Interviewer: The target is a bacterial TatD family deoxyribonuclease: MDKYTDEELVGVLETIERQRILTFGVSIDVPSFVRTEKIATRSEFVVPSFGVHPWEAPAYANAIDDLDGCVERSPMIGEIGLDYRFVEDERLYPAQRQVFERLLDLARDQDKIVSVHCTGAERDTADHLARSGIDRGIIHWYSGPLDILGQLIETGLMFSVGVEVLRSDHIRDVARAIPADRLLTETDNPGGLRWLTGETGYPALIGDILDELSDVRGVIRNELLATVRNNMTRLIENDAHLRPWLAKLDA

The starting design is a 69-residue minibinder: NLEGMSPKEQYMEYAREQIPYLIKMLEEAEEELKNSDDEEERFELEQIIIIAEFFIAHLMEKLEELENS

A model of the two together, with the target as the first chain:
């Protein structure tokens, strides 16, 4: 969310307002969250989300208490987690785990949903989630081993499937293995719940992703959309922190 | 030595060490892509390239901000 230029942001916010799409704006650190909070004042449908992405963990591991204020203000927590793929220096992994564990503890204690990143660190991520007691959240674009997927499914979390399903047999296997009641994807359609990050590199291919998921799972597109919508609704419908935004969707 | 540094100093040292590592990862992925016939392998290499480029740009931007603060 906070990585858009001002010109791109105007167009994005106009689309969100026109289509009334509840949109989750995840962040990667404190400055990213502050910017995302400002963006969220410009739309009734943007939910700001505080997180420290594993790439940013070295800035916060020795300043953990600096996170408390942002967490308190944030209606949900994300993006958080572990990345052992693009951070290969194992000396940095304790910092990632310390920040991740702290943010999971705060999310649990405040009853907030989480958005989780686990590239290359799937086993350690599953272990941390199991110990944390977190049962409401989203694993964002899972691409790891199927046996670890089985462990993550036991946590009760939802799984967001993205563009990789179009070109990877492994991701198609992941999408097939996710239980129907845990499946999410990005959507730009009117009335849908929208999931945005500040990540770059892909135009929205939502129609193609939905068609591929339809084929992989053997259901028609409208039934898939209903499933995803029902899953997101169940995730958030009774959330005390998201109630102000849910009220605006009903208005 | 990262221990004994302020959080700002620790992040800057991390970023300076990480950038060359990501550049190597990027260059290796680009070379492997030249010789790959497999559709799934090509997609995975393309993803590595995109993510590595984004991460490099992000770290360079952060270093510039911290050096000017």
């Amino acid at each position: 969310m906070d990585k858009y230029t001002d010109e791109e942001l105007v167009g994005v916010l106009e689309t969100i307002e026109r289509q009334r799409i509840l949109t989750f704006g995840v962040s990667i650190d404190v400055p990213s969250f502050v910017r995302t909070e400002k963006i969220a004042t410009r739309s009734e449908f943007v939910v700001p989300s505080f997180g420290v992405h594993p790439w940013e963990a070295p800035a916060y591991a020795n300043a953990i208490d600096d996170l408390d204020g942002c967490v308190e203000r944030s209606p949900m927590i994300g993006e958080i987690g572990l990345d052992y793929r693009f951070v290969e220096d194992e000396r940095l992994y304790p910092a990632q785990r310390q920040v991740f564990e702290r943010l999971l503890d705060l999310a649990r204690d405040q009853d907030k949903i989480v958005s989780v990143h686990c590239t290359g660190a799937e086993r350690d991520t599953a272990d941390h989630l199991a110990r944390s007691g977190i049962d409401r959240g989203i694993i964002h674009w899972y691409s790891g081993p199927l046996d670890i997927l089985g462990q993550l499914i036991e946590t009760g979390l939802m799984f967001s499937v993205g563009v990789e399903v179009l070109r990877s047999d492994h991701i198609r296997d992941v999408a097939r293995a996710i239980p129907a009641d845990r499946l999410l994807t990005e959507t730009d359609n009117p009335g849908g719940l929208r999931w945005l990050t500040g990540e770059t590199g892909y135009p929205a291919l939502i129609g193609d992703i939905l068609d591929e998921l339809s084929d992989v799972r053997g259901v028609i597109r409208n039934e898939l959309l209903a499933t995803v919508r029902n899953n997101m609704t169940r995730l958030i419908e009774n959330d005390a922190h998201l109630r102000p935004w849910l009220a605006k969707l009903d208005a | 030595n990262l221990e004994g540094m302020s959080p700002k100093e620790q992040y800057m040292e991390y970023a300076r060490e990480q950038i060359p590592y990501l550049i190597k990862m990027l260059e290796e992925a680009e070379e492997e892509l030249k010789n790959s016939d497999d559709e799934e392998e090509r997609f995975e290499l393309e993803q590595i390239i995109i993510i590595a480029e984004f991460f490099i740009a992000h770290l360079m931007e952060k270093l510039e901000e911290l050096e000017n603060s």

How does it sit?

Designer: The structures are predictions, and every binding outcome is computed from them, not measured. The binder's first helix lays Tyr11 and Tyr14 against the target's Trp55 to Ala59 stretch, and Gln18, Tyr21 and Met25 against the target loop around Phe86. Its second helix covers target Trp55 and Phe86 with Ile51 and Phe55, and reaches the region around target Arg167 with Glu40, Phe43 and Glu46.

Interviewer: What happens with leucine in place of the binder's Gln18?

Designer: It is predicted to weaken binding greatly. Glutamine hydrogen-bonds to the backbone of target Phe86, which leucine's side chain cannot do. That may be the cause, though the variant has no reliable placement to inspect.

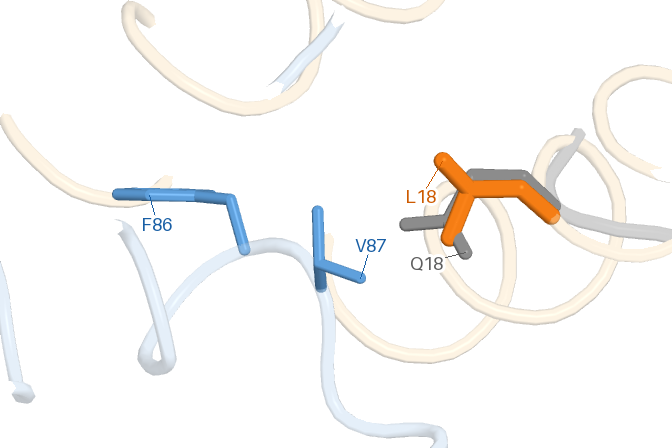
Leucine in place of Gln18, overlaid on the earlier pose near target Phe86 and Val87, with the old side chain gray, the new orange and target residues blue. Dashes in these pictures mark polar contacts in a single prediction; only those that persist from model to model count as bonds in the text.

Interviewer: And glutamine in place of Glu17?

Designer: This is predicted to strengthen binding, and it is carried forward. Glutamate forms a salt bridge with target Arg91 but lies near the negative Asp89, while glutamine only grazes them. Relief from repulsion plausibly outweighs losing the bridge and binder His58's hydrogen bond to target Lys3.

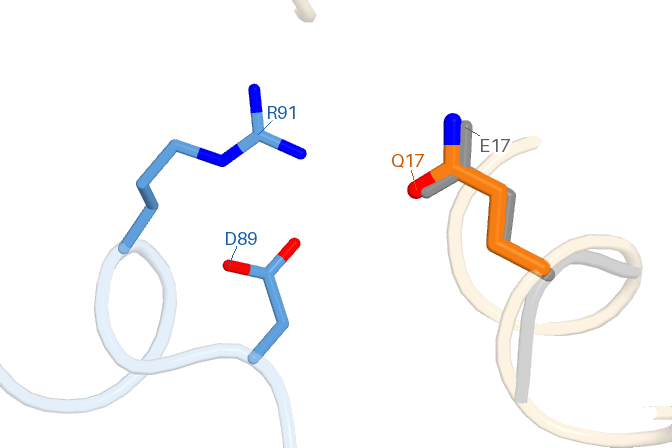
Glutamine in place of Glu17, beside target Asp89 and Arg91.

Interviewer: What about valine in place of Glu40, on the second helix?

Designer: Valine is predicted to destabilize the complex. Glutamate sits near a like charge here too, target Asp169, but hydrogen-bonds to its backbone and to Ser168. Valine loses those bonds and merely brushes target Arg167.

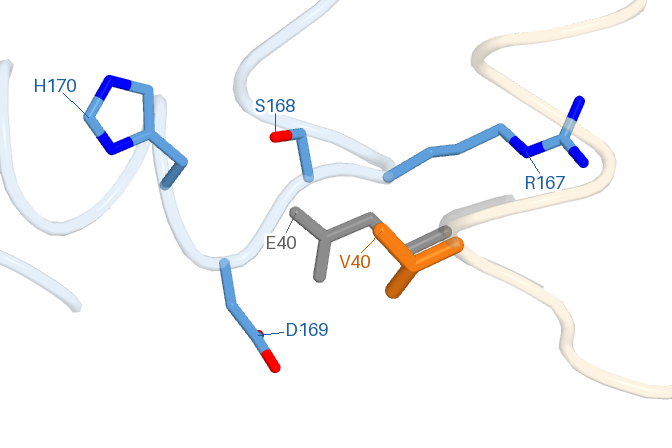
Valine in place of Glu40, beside target Arg167 to His170.

Interviewer: How does asparagine fare in place of Gln18?

Designer: It is predicted to stabilize the complex and joins Gln17 in the best design so far. The shorter amide keeps the backbone hydrogen bond to target Phe86 and adds another to the backbone of Glu88. Binder Tyr14 and Tyr21 also gain contact with target Val87 and Phe86 respectively, suggesting a closer fit.

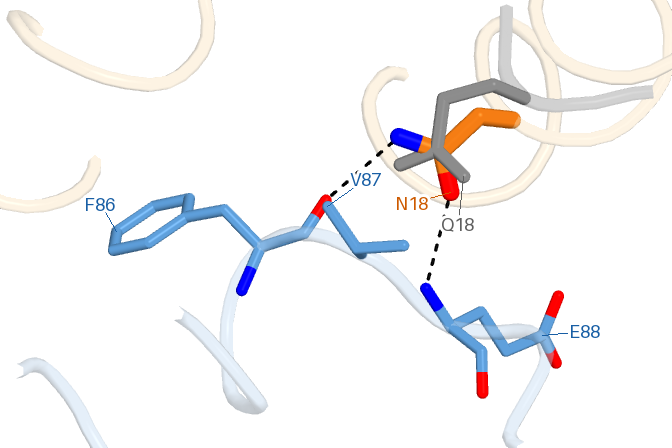
Asparagine in place of Gln18, with target Phe86, Val87 and Glu88.

Interviewer: And phenylalanine in place of His58?

Designer: Binding is predicted to weaken sharply. This second-helix histidine hydrogen-bonds to target Glu56. Phenylalanine rests against target Ile28 and Glu56 but offers the carboxylate no polar partner, probably a poor trade.

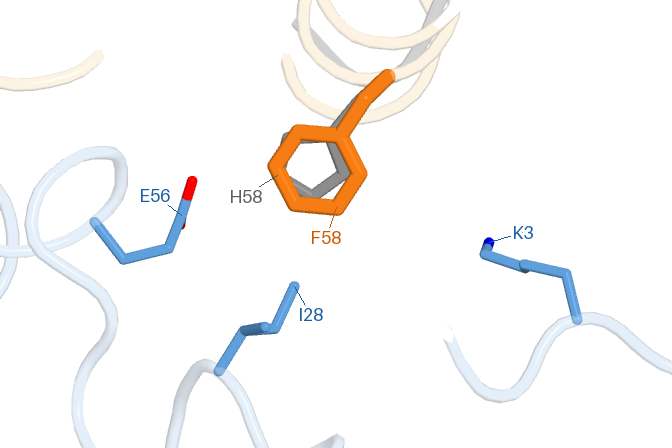
Phenylalanine in place of His58, near target Lys3, Ile28 and Glu56.

Interviewer: What does glutamine do in place of Glu40?

Designer: Predicted binding is essentially unchanged, so Glu40 stays. Glutamine still lies against target Ser168 and Asp169, and hydrogen-bonds to the backbone of Arg167 and Asp169. Set beside valine, this suggests that hydrogen bonding matters more here than charge.

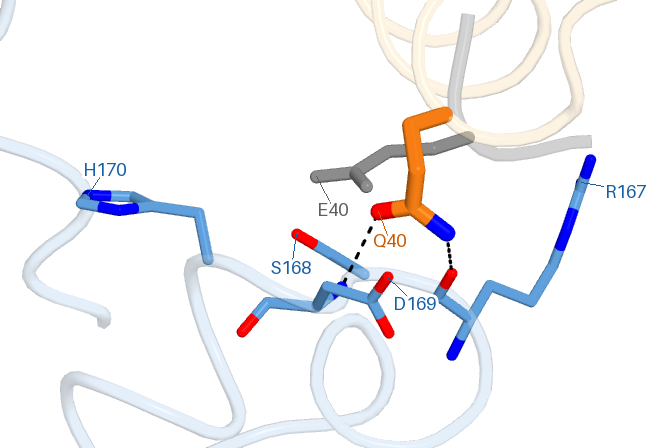
Glutamine in place of Glu40, beside target Arg167 to His170.

Interviewer: What about phenylalanine in place of both Tyr14 and Tyr21, with asparagine in place of Glu39?

Designer: Together they are predicted to destabilize the complex severely, leaving no dependable pose. The tyrosines hydrogen-bond to the target backbone at Trp55 and Arg85 respectively, while Glu39 hardly meets target Arg167. Losing the hydroxyls may matter, but no substitution is isolated.

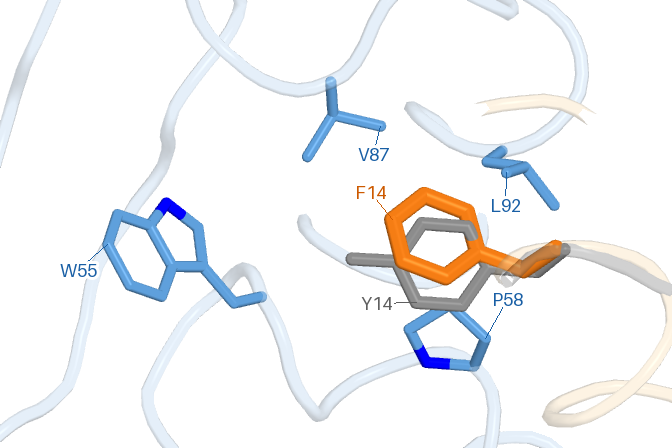
Phenylalanine in place of Tyr14, overlaid on the earlier pose with target Trp55, Pro58, Val87 and Leu92.

Interviewer: And glutamate in place of both Tyr11 and Gln17, with histidine in place of Phe54?

Designer: This variant is predicted to weaken binding greatly, and it sits differently. Tyr11's hydrogen bond to target Glu56 and its packing there disappear, as does Phe54's contact with target Lys3 and Trp55. Glu17 finds no lasting partner. Any of these changes could contribute.

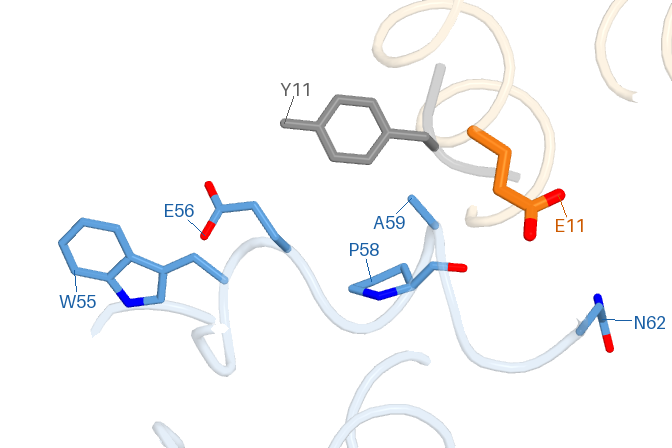
Glutamate in place of Tyr11, near target Glu56, Pro58, Ala59 and Asn62.

Interviewer: How about leucine in place of Tyr21?

Designer: The complex is predicted to be much less stable. Tyrosine lies against target Phe86 and Glu88 and bonds to the backbone of Arg85, whereas leucine scarcely reaches Glu88. The binder shifts and its Asn18 loses the bond to target Glu88, so the ring may brace this region.

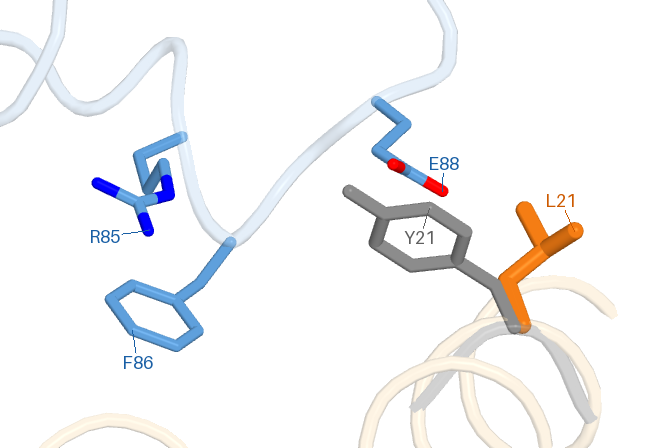
Leucine in place of Tyr21, with target Arg85, Phe86 and Glu88.

Interviewer: And histidine in place of Tyr14?

Designer: That is predicted to weaken binding markedly. Histidine keeps the backbone hydrogen bond to target Trp55 but no longer packs against that residue, and binder Gln10 loses its bond to target Asn62. The larger ring seems to matter.

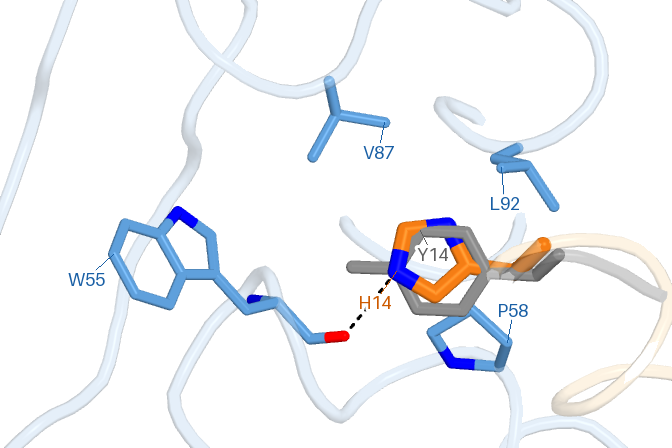
Histidine in place of Tyr14, among target Trp55, Pro58, Val87 and Leu92.

Interviewer: What of phenylalanine in place of Tyr11, histidine in place of Gln17 and alanine in place of Met25?

Designer: They are predicted to destabilize the complex greatly, and the binder cannot be placed reliably. The hydroxyl that bonds to target Glu56 is gone, along with methionine's reach to target Phe86. Gln17 has little contact to lose, but the effects cannot be separated.

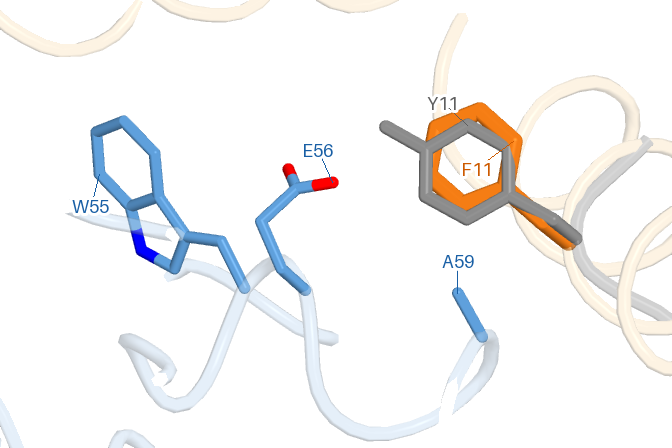
Phenylalanine in place of Tyr11, overlaid on the earlier pose with target Trp55, Glu56 and Ala59.

Interviewer: And histidine in place of Tyr21, arginine in place of Glu39 and asparagine in place of Lys62?

Designer: Much weaker binding is predicted. His21 hydrogen-bonds to target Glu88 but gives up Arg85 and Phe86, and Asn62 loses lysine's salt bridge to target Asp29. Position 39 only skims target Arg167 either way, making the other substitutions likelier causes.

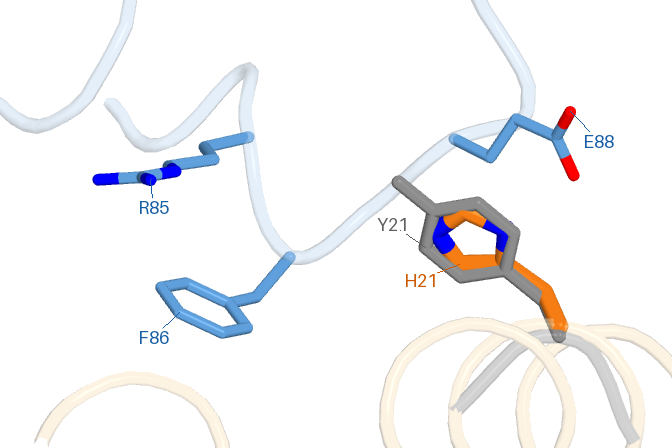
Histidine in place of Tyr21, with target Arg85, Phe86 and Glu88.

Interviewer: What about serine in place of Glu39, with tyrosine in place of both Glu40 and Phe55?

Designer: The combination is predicted to destabilize the complex. Ser39 has no lasting contact, and Tyr40 loses the hydrogen bonds along target Ser168 to His170, echoing valine. Tyr55 keeps phenylalanine's contacts, though binder Tyr14 loses target Val87. Position 40 is a plausible but unproven cause.

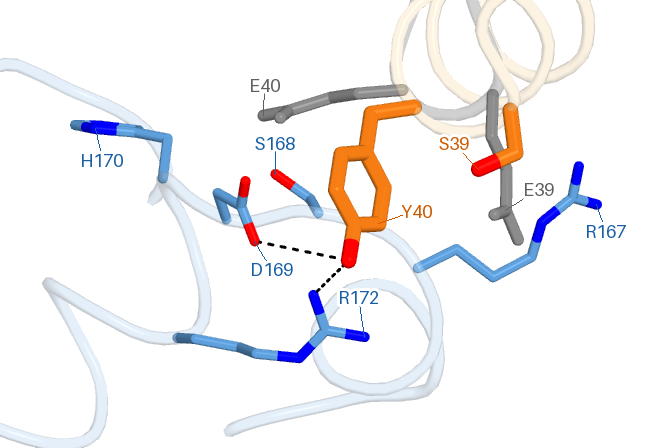
Tyrosine in place of Glu40 and serine in place of Glu39, near target Arg167 to His170 and Arg172.

Interviewer: And tyrosine in place of Leu22?

Designer: It is predicted to weaken binding severely. This first-helix leucine rests against target Phe86. A bulkier ring may not fit, but there is no trustworthy pose to confirm that.

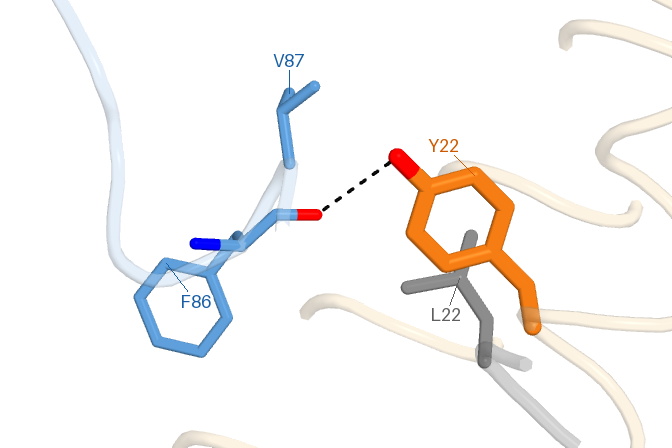
Tyrosine in place of Leu22, near target Phe86 and Val87.

Interviewer: What about tyrosine in place of Leu2, threonine in place of Gln10 and phenylalanine in place of Tyr21?

Designer: This set is predicted to strengthen binding and becomes the best design so far. Tyr2, at a previously unengaged loop position, hydrogen-bonds to target Asp89 and lies against Leu92. Thr10 trades a bond to target Asn62 for packing against Pro58. Phe21 loses the backbone bond to target Arg85 but still covers Phe86 and Glu88. The credit belongs to the set.

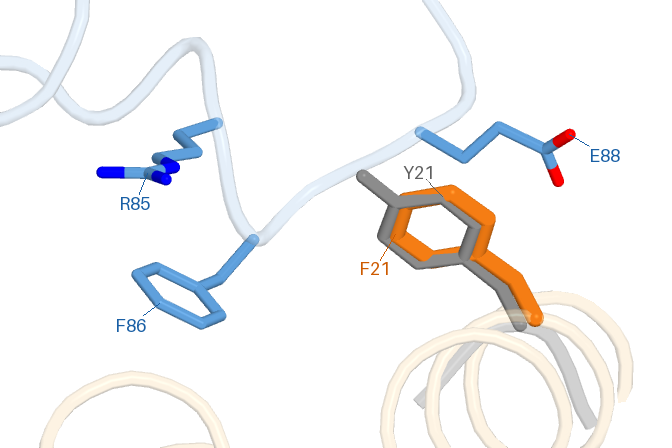
Phenylalanine in place of Tyr21, with target Arg85, Phe86 and Glu88.

Interviewer: And arginine in place of Phe55?

Designer: Arginine is predicted to destabilize the complex greatly. It stays against target Trp55 and gains a salt bridge to Glu56, but abandons Phe86 and Val87. Binder Leu22 and His58 also lose packing. A charge pair apparently cannot replace this hydrophobic cover.

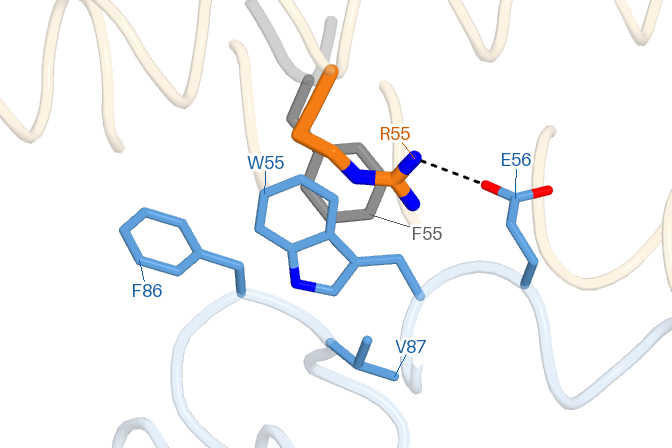
Arginine in place of Phe55, among target Trp55, Glu56, Phe86 and Val87.

Interviewer: How about arginine in place of Gln17, threonine in place of Asp37 and serine in place of Glu64?

Designer: Predicted binding stays about the same, so none is kept. Arg17 forms a salt bridge with target Asp89 but approaches the positive Arg91, and those effects may cancel. Positions 37 and 64 make no steady contact before or after.

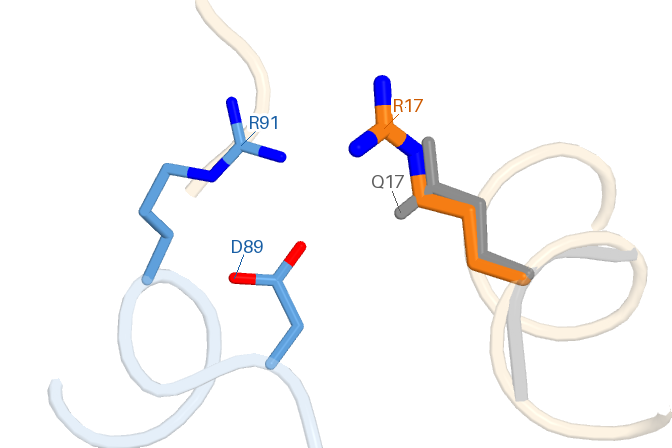
Arginine in place of Gln17, beside target Asp89 and Arg91.

Interviewer: Which design is best overall?

Designer: The one carrying Tyr2, Thr10, Gln17, Asn18 and Phe21, predicted to bind far more strongly than the start: NYEGMSPKETYMEYARQNIPFLIKMLEEAEEELKNSDDEEERFELEQIIIIAEFFIAHLMEKLEELENS

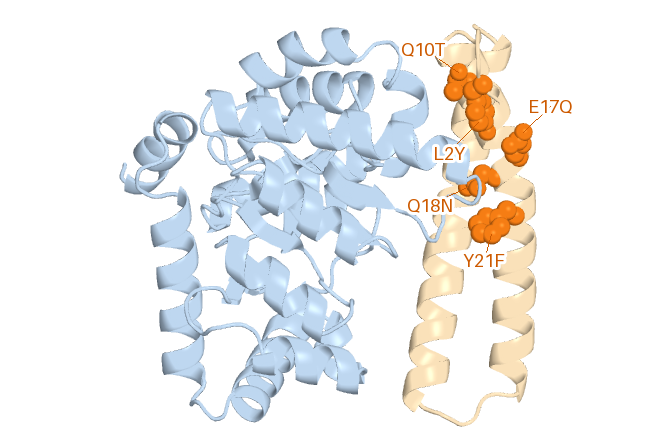
The whole final complex, with the target pale blue, the binder pale orange and side chains that differ from the start as orange spheres.

Interviewer: What does this target want from a binder?

Designer: The predictions favor hydrophobic cover over target Trp55, Phe86 and Val87, supplied by binder Tyr14, Leu22, Phe55 and a six-membered aromatic ring at 21. Around that, they favor polar partners: Asn18 for the target loop's backbone, His58 and probably Tyr11 for target Glu56, and glutamate or glutamine at 40 for the region around target Ser168. Neutral glutamine suits position 17, near opposite target charges, while Tyr2, Thr10 and Phe21 are favored as a group. The predictions argue against nonpolar replacements at 18, 40 and 58, histidine at 14, leucine at 21, tyrosine at 22 and arginine at 55.